This site asks a binder to satisfy two opposite demands at once. The target, a SEC-C domain-containing protein from Planctomycetota (the sequence may be one domain of it), presents a greasy patch closely ringed by charges of both signs. A binder must bury oily side chains while setting acids against bases and bases against acids. The binder is an antibody Fv, with a heavy variable domain (VH) and a light variable domain (VL). Structures and binding outcomes here are all computed; no measured affinity supports any of them.

Target sequence: MTALSRGYVWSQGVPMGLYTRQKIENWVSDFCGSDAVLSLSTGIREYAPELLTTFLVAACEARDVEPEEIEEPDLKPALLKLARLQLPASVKLEVPALCGEMLADLESQGRLSGGRVLGAYVRALKEAFAEDASGKPKPITRPGSRIGRNDPCPCGSGRKYKKCCGND

Starting design: VH: QVQLKESGPGLVAPSQSLSITCTVSGFPIALRYFHWVRQPPGKGLEWLGIIEHDGDTDYDSALMSRLSISKDNSKSQVFLKMNSLQSTDTAMYYCASGLAFDPIGMDYWGQGTLVTVSA VL: DVLMTQTPLSLPVSLGDQASISCRSSQILVDSNGKTYLEWYLQKPGQSPKLLIYKVSRLFSGVPDRFSGSGSGTDFTLKISGVEAEDLGVYYCFQRTHSPYTFGGGTQLEIK

Backbone model:
């Protein structure tokens, strides 16, 4: 009953295509319960389900696509969001490899065409990932006066406007 | 198995401070943000504040002078402190969590802990 | 701050009916990235609230497709096609587009 704290147990199935997040969660669960994770360090395994879910969700969000439709331009922005998490340094070092292995596995399971090539692309981003993991959010040019102090900053940093671009 | 569990004082005298701990098991909290939400008996849900994955906080405007949210990633705990309690602060207090950078919202909730402010 | 107004406050239904719950915000719920974070939660008697719908119209995992969300700007709607007994309880809309984040006042779905 691992899902009891997340929501109510419902008696009927879920139609295809309406529940993209559920599909992603199922795919991540399959990967994390398979032998594929044995190539990863023990330290990243406890983070892997939520890291991979965040990665795949972020990759789909930019163009509102299904996970089978992920393309190369979707991947770098998604990966770099993970660089901002407060993870142990040793875990952060493995994040590009983890995400790349997931994409390759999706191809081997017939779920993502080109997943091995996309996975290789993501692995190749480890230097960009490591550099961004140490960086600060970039301010943007001052937006209009109608942005609330507590609103998310327009620069996409994830910080409040008052603590980012709204700071004089 | 994922669980969020609030632990609080139950009964508190007016003018004292409230401290509630949300203990998280089943996943590391470094990837998550946490909301505190309360519900006075027989009434609706009231948002109190948030702590982001990076420790940044924000609060309800009317309560912010009395509220403090903090966390300890190594202990998997999130804390709510509220000062200068009054009887109107009597409520069920919940912690709830969402995944950073994910649009999903609060996908995990604790069971809540009742706090009664009474002389 | 954003005020969230739900109507009706109480919605009596017969099992099998369609139910419709409205949530209106005092400000347009679009953030600086063009995104809308509006959610619906169900609280059954004696239980914690549980997520049903996020980002206006997306069903949370395991939620039946008889639930649907829609809307934009300031006007949002939750619909339940063919109400079942397990759907009874209090529904809340919640906006987390503009901090401080705010709940609607709730709508109690109950048997006639």
């Amino acid at each position: 009953m691992t899902a009891l704290s997340r929501g109510y147990v419902w008696s009927q199935g879920v139609p295809m295509g309406l529940y993209t997040r559920q599909k992603i969660e199922n795919w991540v669960s399959d990967f994390c319960g398979s032998d594929a994770v044995l190539s990863l360090s023990t330290g990243i395994r406890e983070y892997a389900p939520e890291l991979l879910t965040t990665f795949l969700v972020a990759a789909c969000e930019a163009r509102d696509v299904e996970p089978e439709e992920i393309e190369e331009p979707d991947l770098k922005p998604a990966l770099l969001k993970l660089a901002r998490l407060q993870l142990p340094a040793s875990v952060k070092l493995e994040v590009p490899a983890l995400c790349g292995e997931m994409l390759a596995d999706l191809e081997s399971q017939g779920r993502l065409s080109g997943g091995r090539v996309l996975g290789a692309y993501v692995r190749a981003l480890k230097e960009a990932f490591a550099e961004d993991a140490s960086g600060k959010p970039k301010p943007i040019t001052r937006p209009g006066s109608r942005i609330g102090r507590n609103d998310p900053c327009p620069c996409g940093s994830g910080r409040k406007y008052k603590k980012c671009c709204g700071n004089d | 198995q994922v669980q969020l569990k609030e632990s609080g004082p139950g009964l508190v005298a007016p003018s004292q401070s409230l401290s509630i701990t949300c203990t998280v098991s089943g996943f590391p909290i470094a990837l998550r943000y946490f909301h505190w939400v309360r519900q006075p008996p027989g009434k609706g849900l009231e948002w109190l504040g948030i702590i982001e994955h990076d420790g940044d906080t924000d609060y309800d405007s009317a309560l912010m002078s009395r509220l403090s949210i903090s966390k300890d990633n190594s202990k998997s705990q999130v804390f709510l402190k509220m000062n200068s309690l009054q009887s109107t602060d009597t409520a069920m207090y919940y912690c709830a969590s969402g995944l950073a950078f994910d649009p999903i919202g609060m996908d995990y909730w604790g069971q809540g802990t009742l706090v009664t402010v009474s002389a | 701050d954003v005020l969230m107004t739900q109507t009706p406050l109480s919605l009596p239904v017969s099992l099998g009916d369609q139910a419709s719950i409205s949530c209106r915000s005092s400000q347009i719920l679009v953030d600086s990235n063009g995104k809308t974070y509006l959610e619906w939660y169900l609280q059954k008697p004696g239980q914690s609230p549980k997520l049903l719908i996020y980002k206006v119209s997306r069903l949370f995992s395991g939620v039946p497709d008889r639930f649907s969300g829609s809307g934009s700007g300031t006007d949002f709607t939750l619909k339940i096609s063919g109400v079942e007994a397990e759907d009874l309880g209090v529904y809340y809309c919640f906006q987390r587009t503009h901090s401080p984040y705010t709940f609607g006042g709730g709508t109690q779905l109950e048997i006639k």

Residues are numbered sequentially along each chain, not by an antibody scheme. On the target, Y47, L51, V57 and L85 supplied much of the greasy surface. E50, E61 and D64 were the acids among them, R21 was a base close by, and R159, K160, K162 and K163 formed a basic stretch near the C-terminus. In the starting model, VH L31, L99 and F101 covered the oily patch, VH R32 paired with E50, VH D102 with R21, and VL K55 and R58 with the acids. This design was the first reference.

## Trial 1: VH D102F

VH D102 sits in CDR-H3, where it formed a salt bridge with target R21 and also lay against V57. The change replaced this small acid with a large aromatic ring. D102F was predicted to diminish binding severely, so the reference stayed as it was. The variant's complex could not be modelled with confidence, leaving no new contacts to read. The likely reason is that phenylalanine has no charge to offer R21.

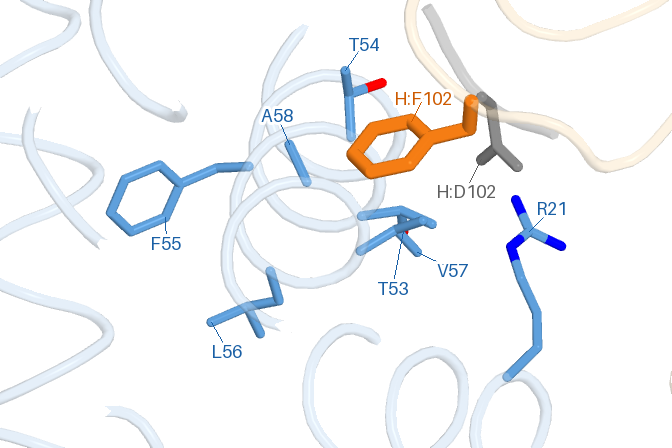
Close-up of VH D102F laid onto the earlier design's pose, near target R21 and V57, with the old side chain gray, the new one orange and the target's residues blue. Only one of the repeated predictions is pictured each time, with dashes for its possible hydrogen bonds; the text follows the consensus of the predictions, so the two can differ.

## Trial 2: VH R32Q

In CDR-H1, VH R32 formed a salt bridge with target E50. Glutamine is also polar, but it is neutral. The variant underperformed the reference in silico by a wide margin and was set aside. Its placement on the target was too uncertain to show what Q32 might touch. Losing the positive charge opposite E50 probably mattered, since a neutral amide cannot replace a salt bridge.

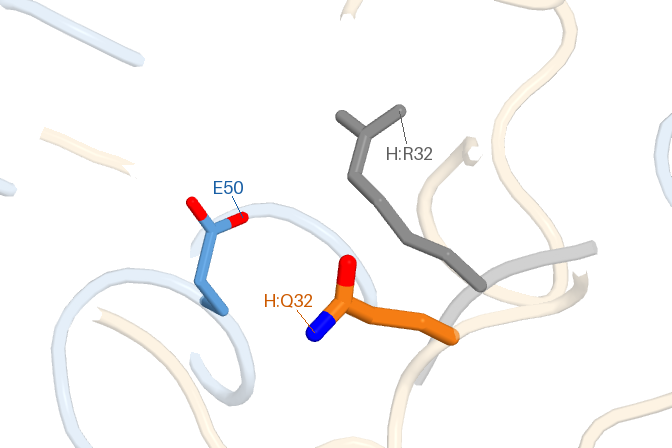
Close-up of VH R32Q near target E50.

## Trial 3: VH L31M

VH L31, also in CDR-H1, rested on target Y47, E50, L51 and L85. Methionine is similarly oily but longer and more flexible. Predicted binding was diminished, though less drastically than in the first two trials, and L31 was kept. M31 held all four of those contacts and added L87, so the contact pattern does not explain the loss. One possibility is that the floppier side chain pays more to be held in place.

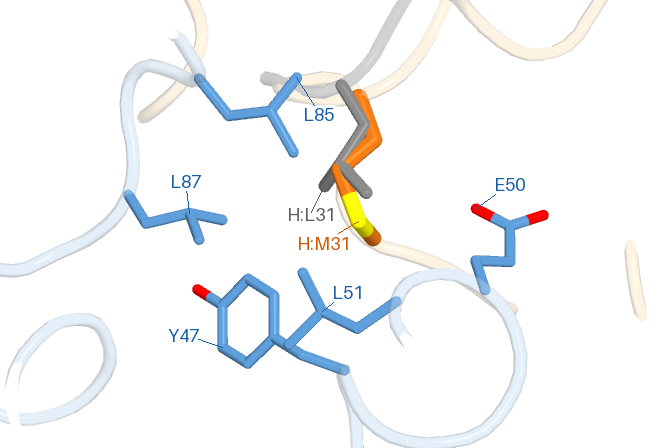
Close-up of VH L31M near target Y47, E50, L51, L85 and L87.

## Trial 4: VH G55D

VH G55, in CDR-H2, had no lasting contact with the target. The change gave this position a side chain and a negative charge. G55D outperformed the reference in silico and became the new reference. D55 itself only grazed target Q86, but the modelled pose shifted. VL D31 gained a salt bridge with R159, and the side chain of VL H98 a hydrogen bond to the backbone of S157, while the backbone hydrogen bond from VH D54 to Q86 was lost. An added acid may suit this region because of the target's nearby basic stretch.

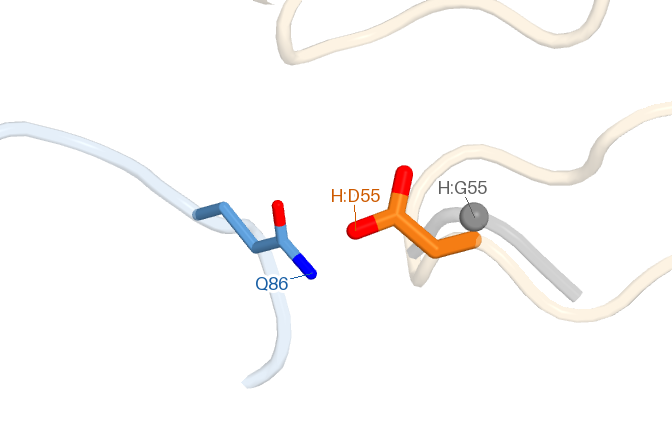
Close-up of VH G55D near target Q86.

## Trial 5: VH G105S

VH G105 lies in CDR-H3 and made no steady contact with the target. Serine adds a small hydroxyl-bearing side chain. This change, made on top of D55, was predicted to boost binding, and it was carried forward. S105 did not touch the target either; the differences lay elsewhere, in a shifted pose. The VH D54 backbone bond to Q86 returned, the side chain of VL K35 bonded to the backbone of E61, and VL K55 paired with D64. In exchange, VH F101 lost T54, VL D31 lost R159 and VL S61 lost its hydrogen bond to E25. Any benefit must be indirect, perhaps because serine makes the loop less flexible than glycine does.

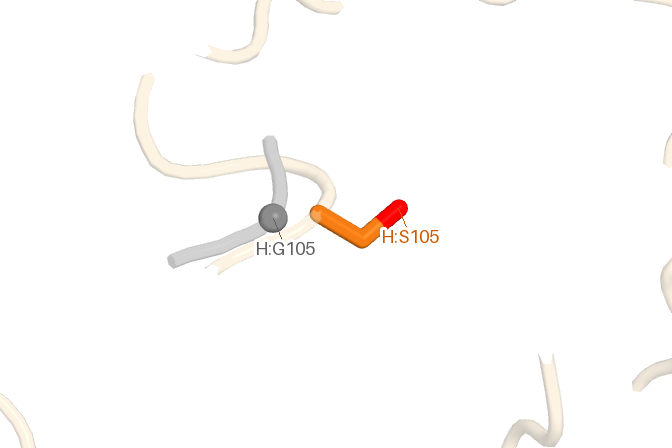
Close-up of VH G105S, with no target residue close enough to be drawn.

## Trial 6: VL R58K

VL R58, in CDR-L2, formed a salt bridge with target D64. Lysine keeps the positive charge but carries it on a slimmer group. Even so, the variant was predicted to diminish binding greatly, and R58 remained. K58 preserved the salt bridge with D64, yet the pose moved, and two other contacts disappeared: the VH D54 backbone bond to Q86 and a salt bridge between VL K35 and D64. Charge alone seems not to be enough here; arginine's broader, flatter group may hold the arrangement better.

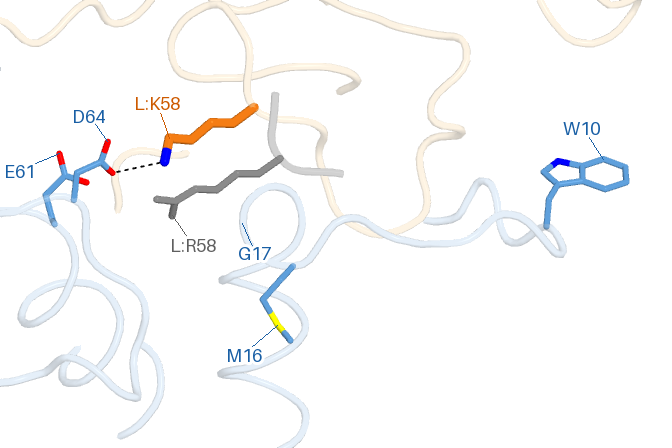
Close-up of VL R58K near target E61 and D64.

## Trial 7: VH A30L

VH A30, in CDR-H1, lightly brushed target L85, Q86 and L87. Leucine would offer far more oily surface beside two leucines. In silico, the variant fell far short of the reference, which was left unchanged. No dependable pose emerged, so L30 cannot be assigned any contacts. The bulkier side chain may simply not have fitted the space that alanine occupied.

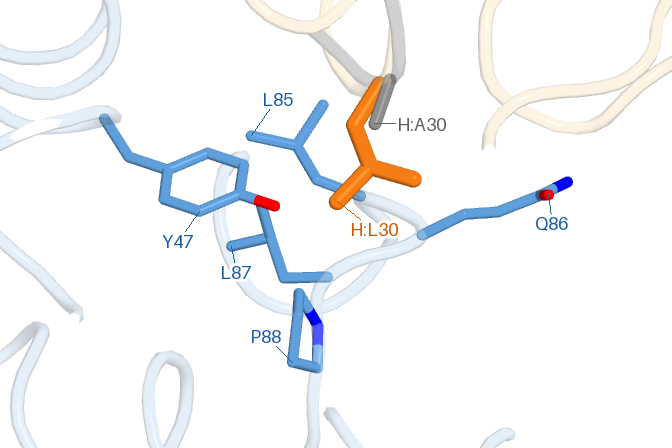
Close-up of VH A30L laid onto the earlier design's pose, near target L85, Q86 and L87.

## Trial 8: VL T97Y

VL T97, in CDR-L3, had no settled contact with the target. Tyrosine brought a large aromatic ring to the position. The variant underperformed in silico, and T97 was retained. Y97 did reach the target, lying against P152, and VL L42 gained contact with W10. However, the pose shifted and the salt bridge between VL K35 and D64 was lost. The new aromatic contact may not have repaid that disruption.

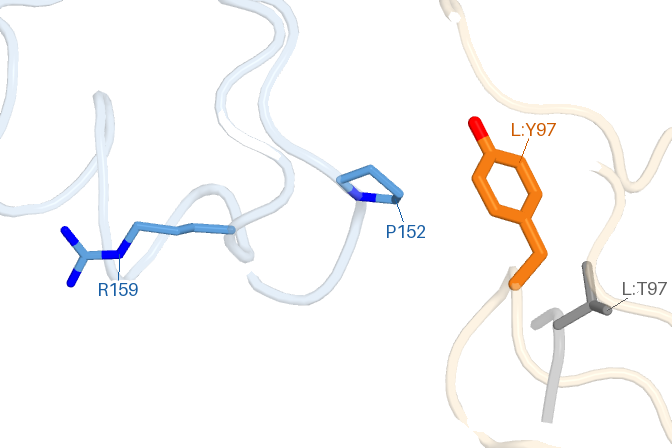
Close-up of VL T97Y near target P152 and R159.

## Trial 9: VL R58Q

This trial returned to VL R58 and its salt bridge with target D64, this time removing the charge while keeping a polar side chain. Predicted binding dropped sharply, and arginine stayed in the reference. The model gave no trustworthy placement for Q58. Glutamine lacks both the charge and the breadth of arginine, which fits the earlier lysine result.

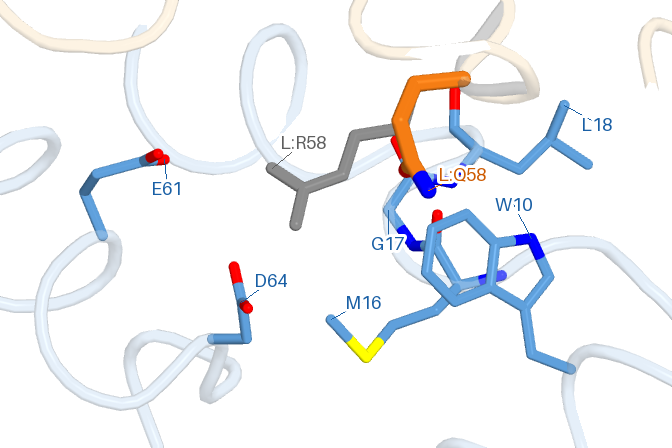
Close-up of VL R58Q laid onto the earlier design's pose, near target E61 and D64.

## Trial 10: VL S61G

VL S61, in CDR-L2, lay against target Q22. Glycine removes its side chain altogether. The change was predicted to diminish binding by a large amount, and S61 was kept. With no reliable pose for the variant, its lost contacts could not be traced individually. Glycine offers neither a hydroxyl nor side-chain bulk beside Q22, and it also loosens the backbone.

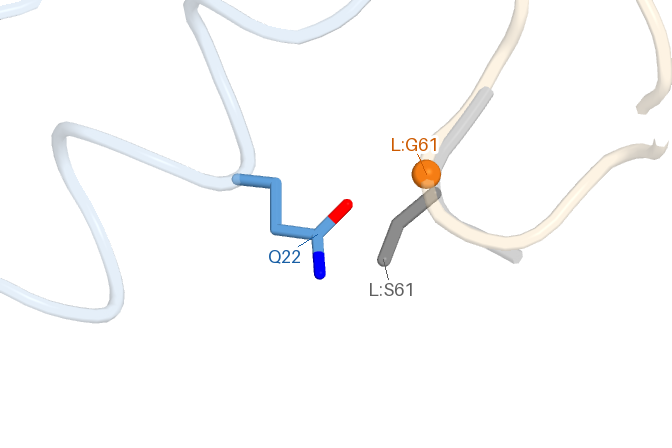
Close-up of VL S61G laid onto the earlier design's pose, near target Q22.

## Trial 11: VL Y101K

VL Y101, in CDR-L3, made no steady contact with the target. Lysine exchanged its aromatic ring for a flexible, positively charged chain. The variant outperformed the reference in silico and replaced it. K101 also made no steady contact. In the shifted pose, VH L31 gained Y47, while VH D54 again lost its backbone bond to Q86. These contacts do not account for the gain, and the nearby target bases R159 and K163 give a positive charge no obvious partner.

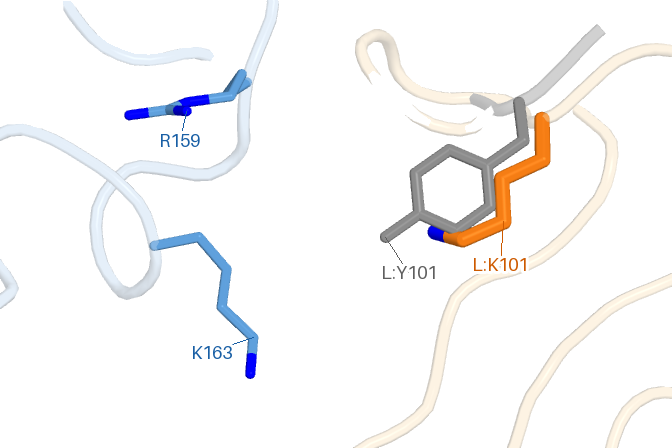
Close-up of VL Y101K near target R159 and K163.

## Trial 12: VH A30V

VH A30 still only skimmed target L85, Q86 and L87. Valine is a smaller enlargement than the leucine tried earlier. Predicted binding was again much poorer, so alanine stayed. The variant could not be placed with confidence, and V30's contacts remain unknown. Since both larger side chains fared badly, limited room at this position is a reasonable inference.

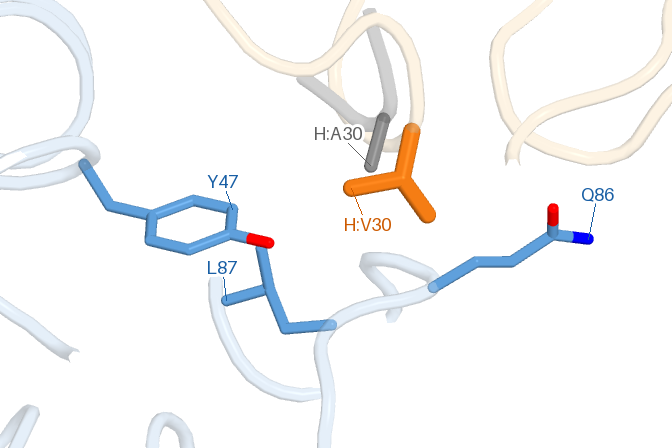
Close-up of VH A30V laid onto the earlier design's pose, near target Q86 and L87.

## Trial 13: VL S99I

VL S99, in CDR-L3, made only marginal contact with target G158. Isoleucine replaced a small polar side chain with a larger oily one. Predicted binding was essentially unchanged, and the reference kept S99. I99 had the same marginal contact with G158, while VH P103 lost its contact with V57. The added oily surface apparently found little to bury against.

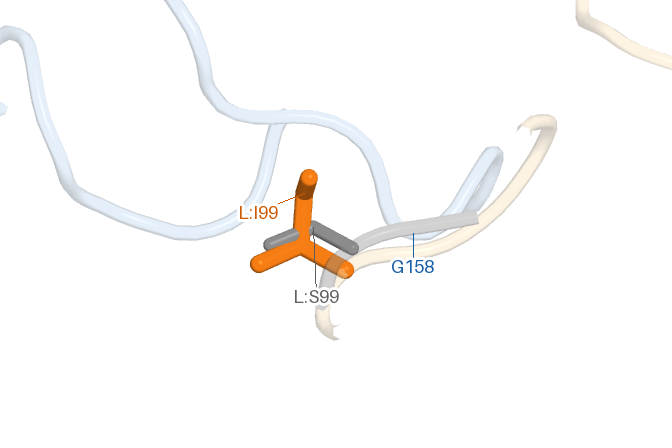
Close-up of VL S99I near target G158.

## Trial 14: VH D55R

By this point VH D55, introduced in trial 4, was hydrogen-bonded to target Q86. Arginine reversed its charge and made it much larger. The variant was predicted to diminish binding heavily, and D55 was retained. No confident model showed where R55 would go. A positive charge near the target's basic stretch is a plausible cause, consistent with the earlier gain from aspartate.

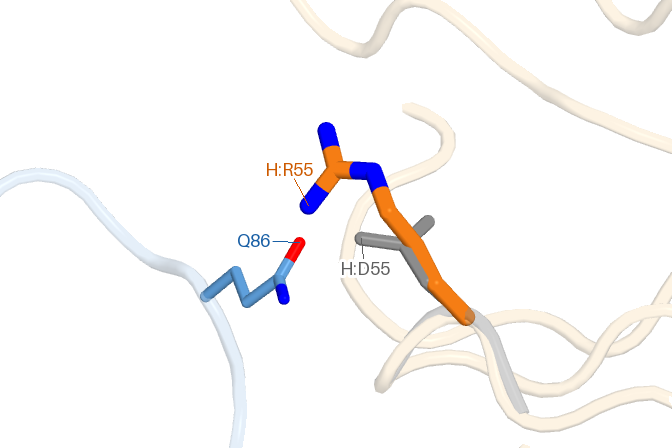
Close-up of VH D55R laid onto the earlier design's pose, near target Q86.

## The resulting design

The best design overall was the reference from trial 11, carrying VH G55D, VH G105S and VL Y101K. It was predicted to bind far better than the starting design, with a confidently modelled interface.

Final design: VH: QVQLKESGPGLVAPSQSLSITCTVSGFPIALRYFHWVRQPPGKGLEWLGIIEHDDDTDYDSALMSRLSISKDNSKSQVFLKMNSLQSTDTAMYYCASGLAFDPISMDYWGQGTLVTVSA VL: DVLMTQTPLSLPVSLGDQASISCRSSQILVDSNGKTYLEWYLQKPGQSPKLLIYKVSRLFSGVPDRFSGSGSGTDFTLKISGVEAEDLGVYYCFQRTHSPKTFGGGTQLEIK

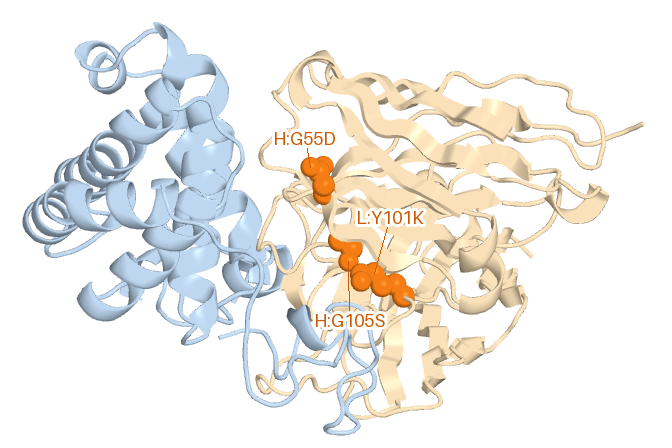
The whole final complex, with the target pale blue, the binder pale orange and the side chains that differ from the start shown as orange spheres.

## What this target wants from a binder

The predictions favored an oily core bordered by matched charges. VH L31, L99 and F101 covered the patch around Y47, L51, T53 and L85. Leucine was preferred to methionine at 31, and alanine to valine or leucine at 30, so extra greasy bulk is best avoided there.

Opposite the target's acids, the predictions favored bases: VH R32 facing E50, and VL R58 facing D64. At VL 58, neither lysine nor glutamine was an adequate substitute for arginine. Opposite its bases, they favored acids. VH D102 faced R21, while VH E52 and D56 paired with K163 and K162 in the final model, though neither of those two was tested by a change. At VH 55, aspartate did better than glycine or arginine, which argues against placing a positive charge there.

VL S61 is worth keeping as a small polar residue, at least in preference to glycine. In CDR-L3, enlarging T97 to tyrosine was unfavorable, and S99 tolerated isoleucine without gain. VH S105 and VL K101 were favored without touching the target, so they are better treated as useful observations than as rules about contact chemistry.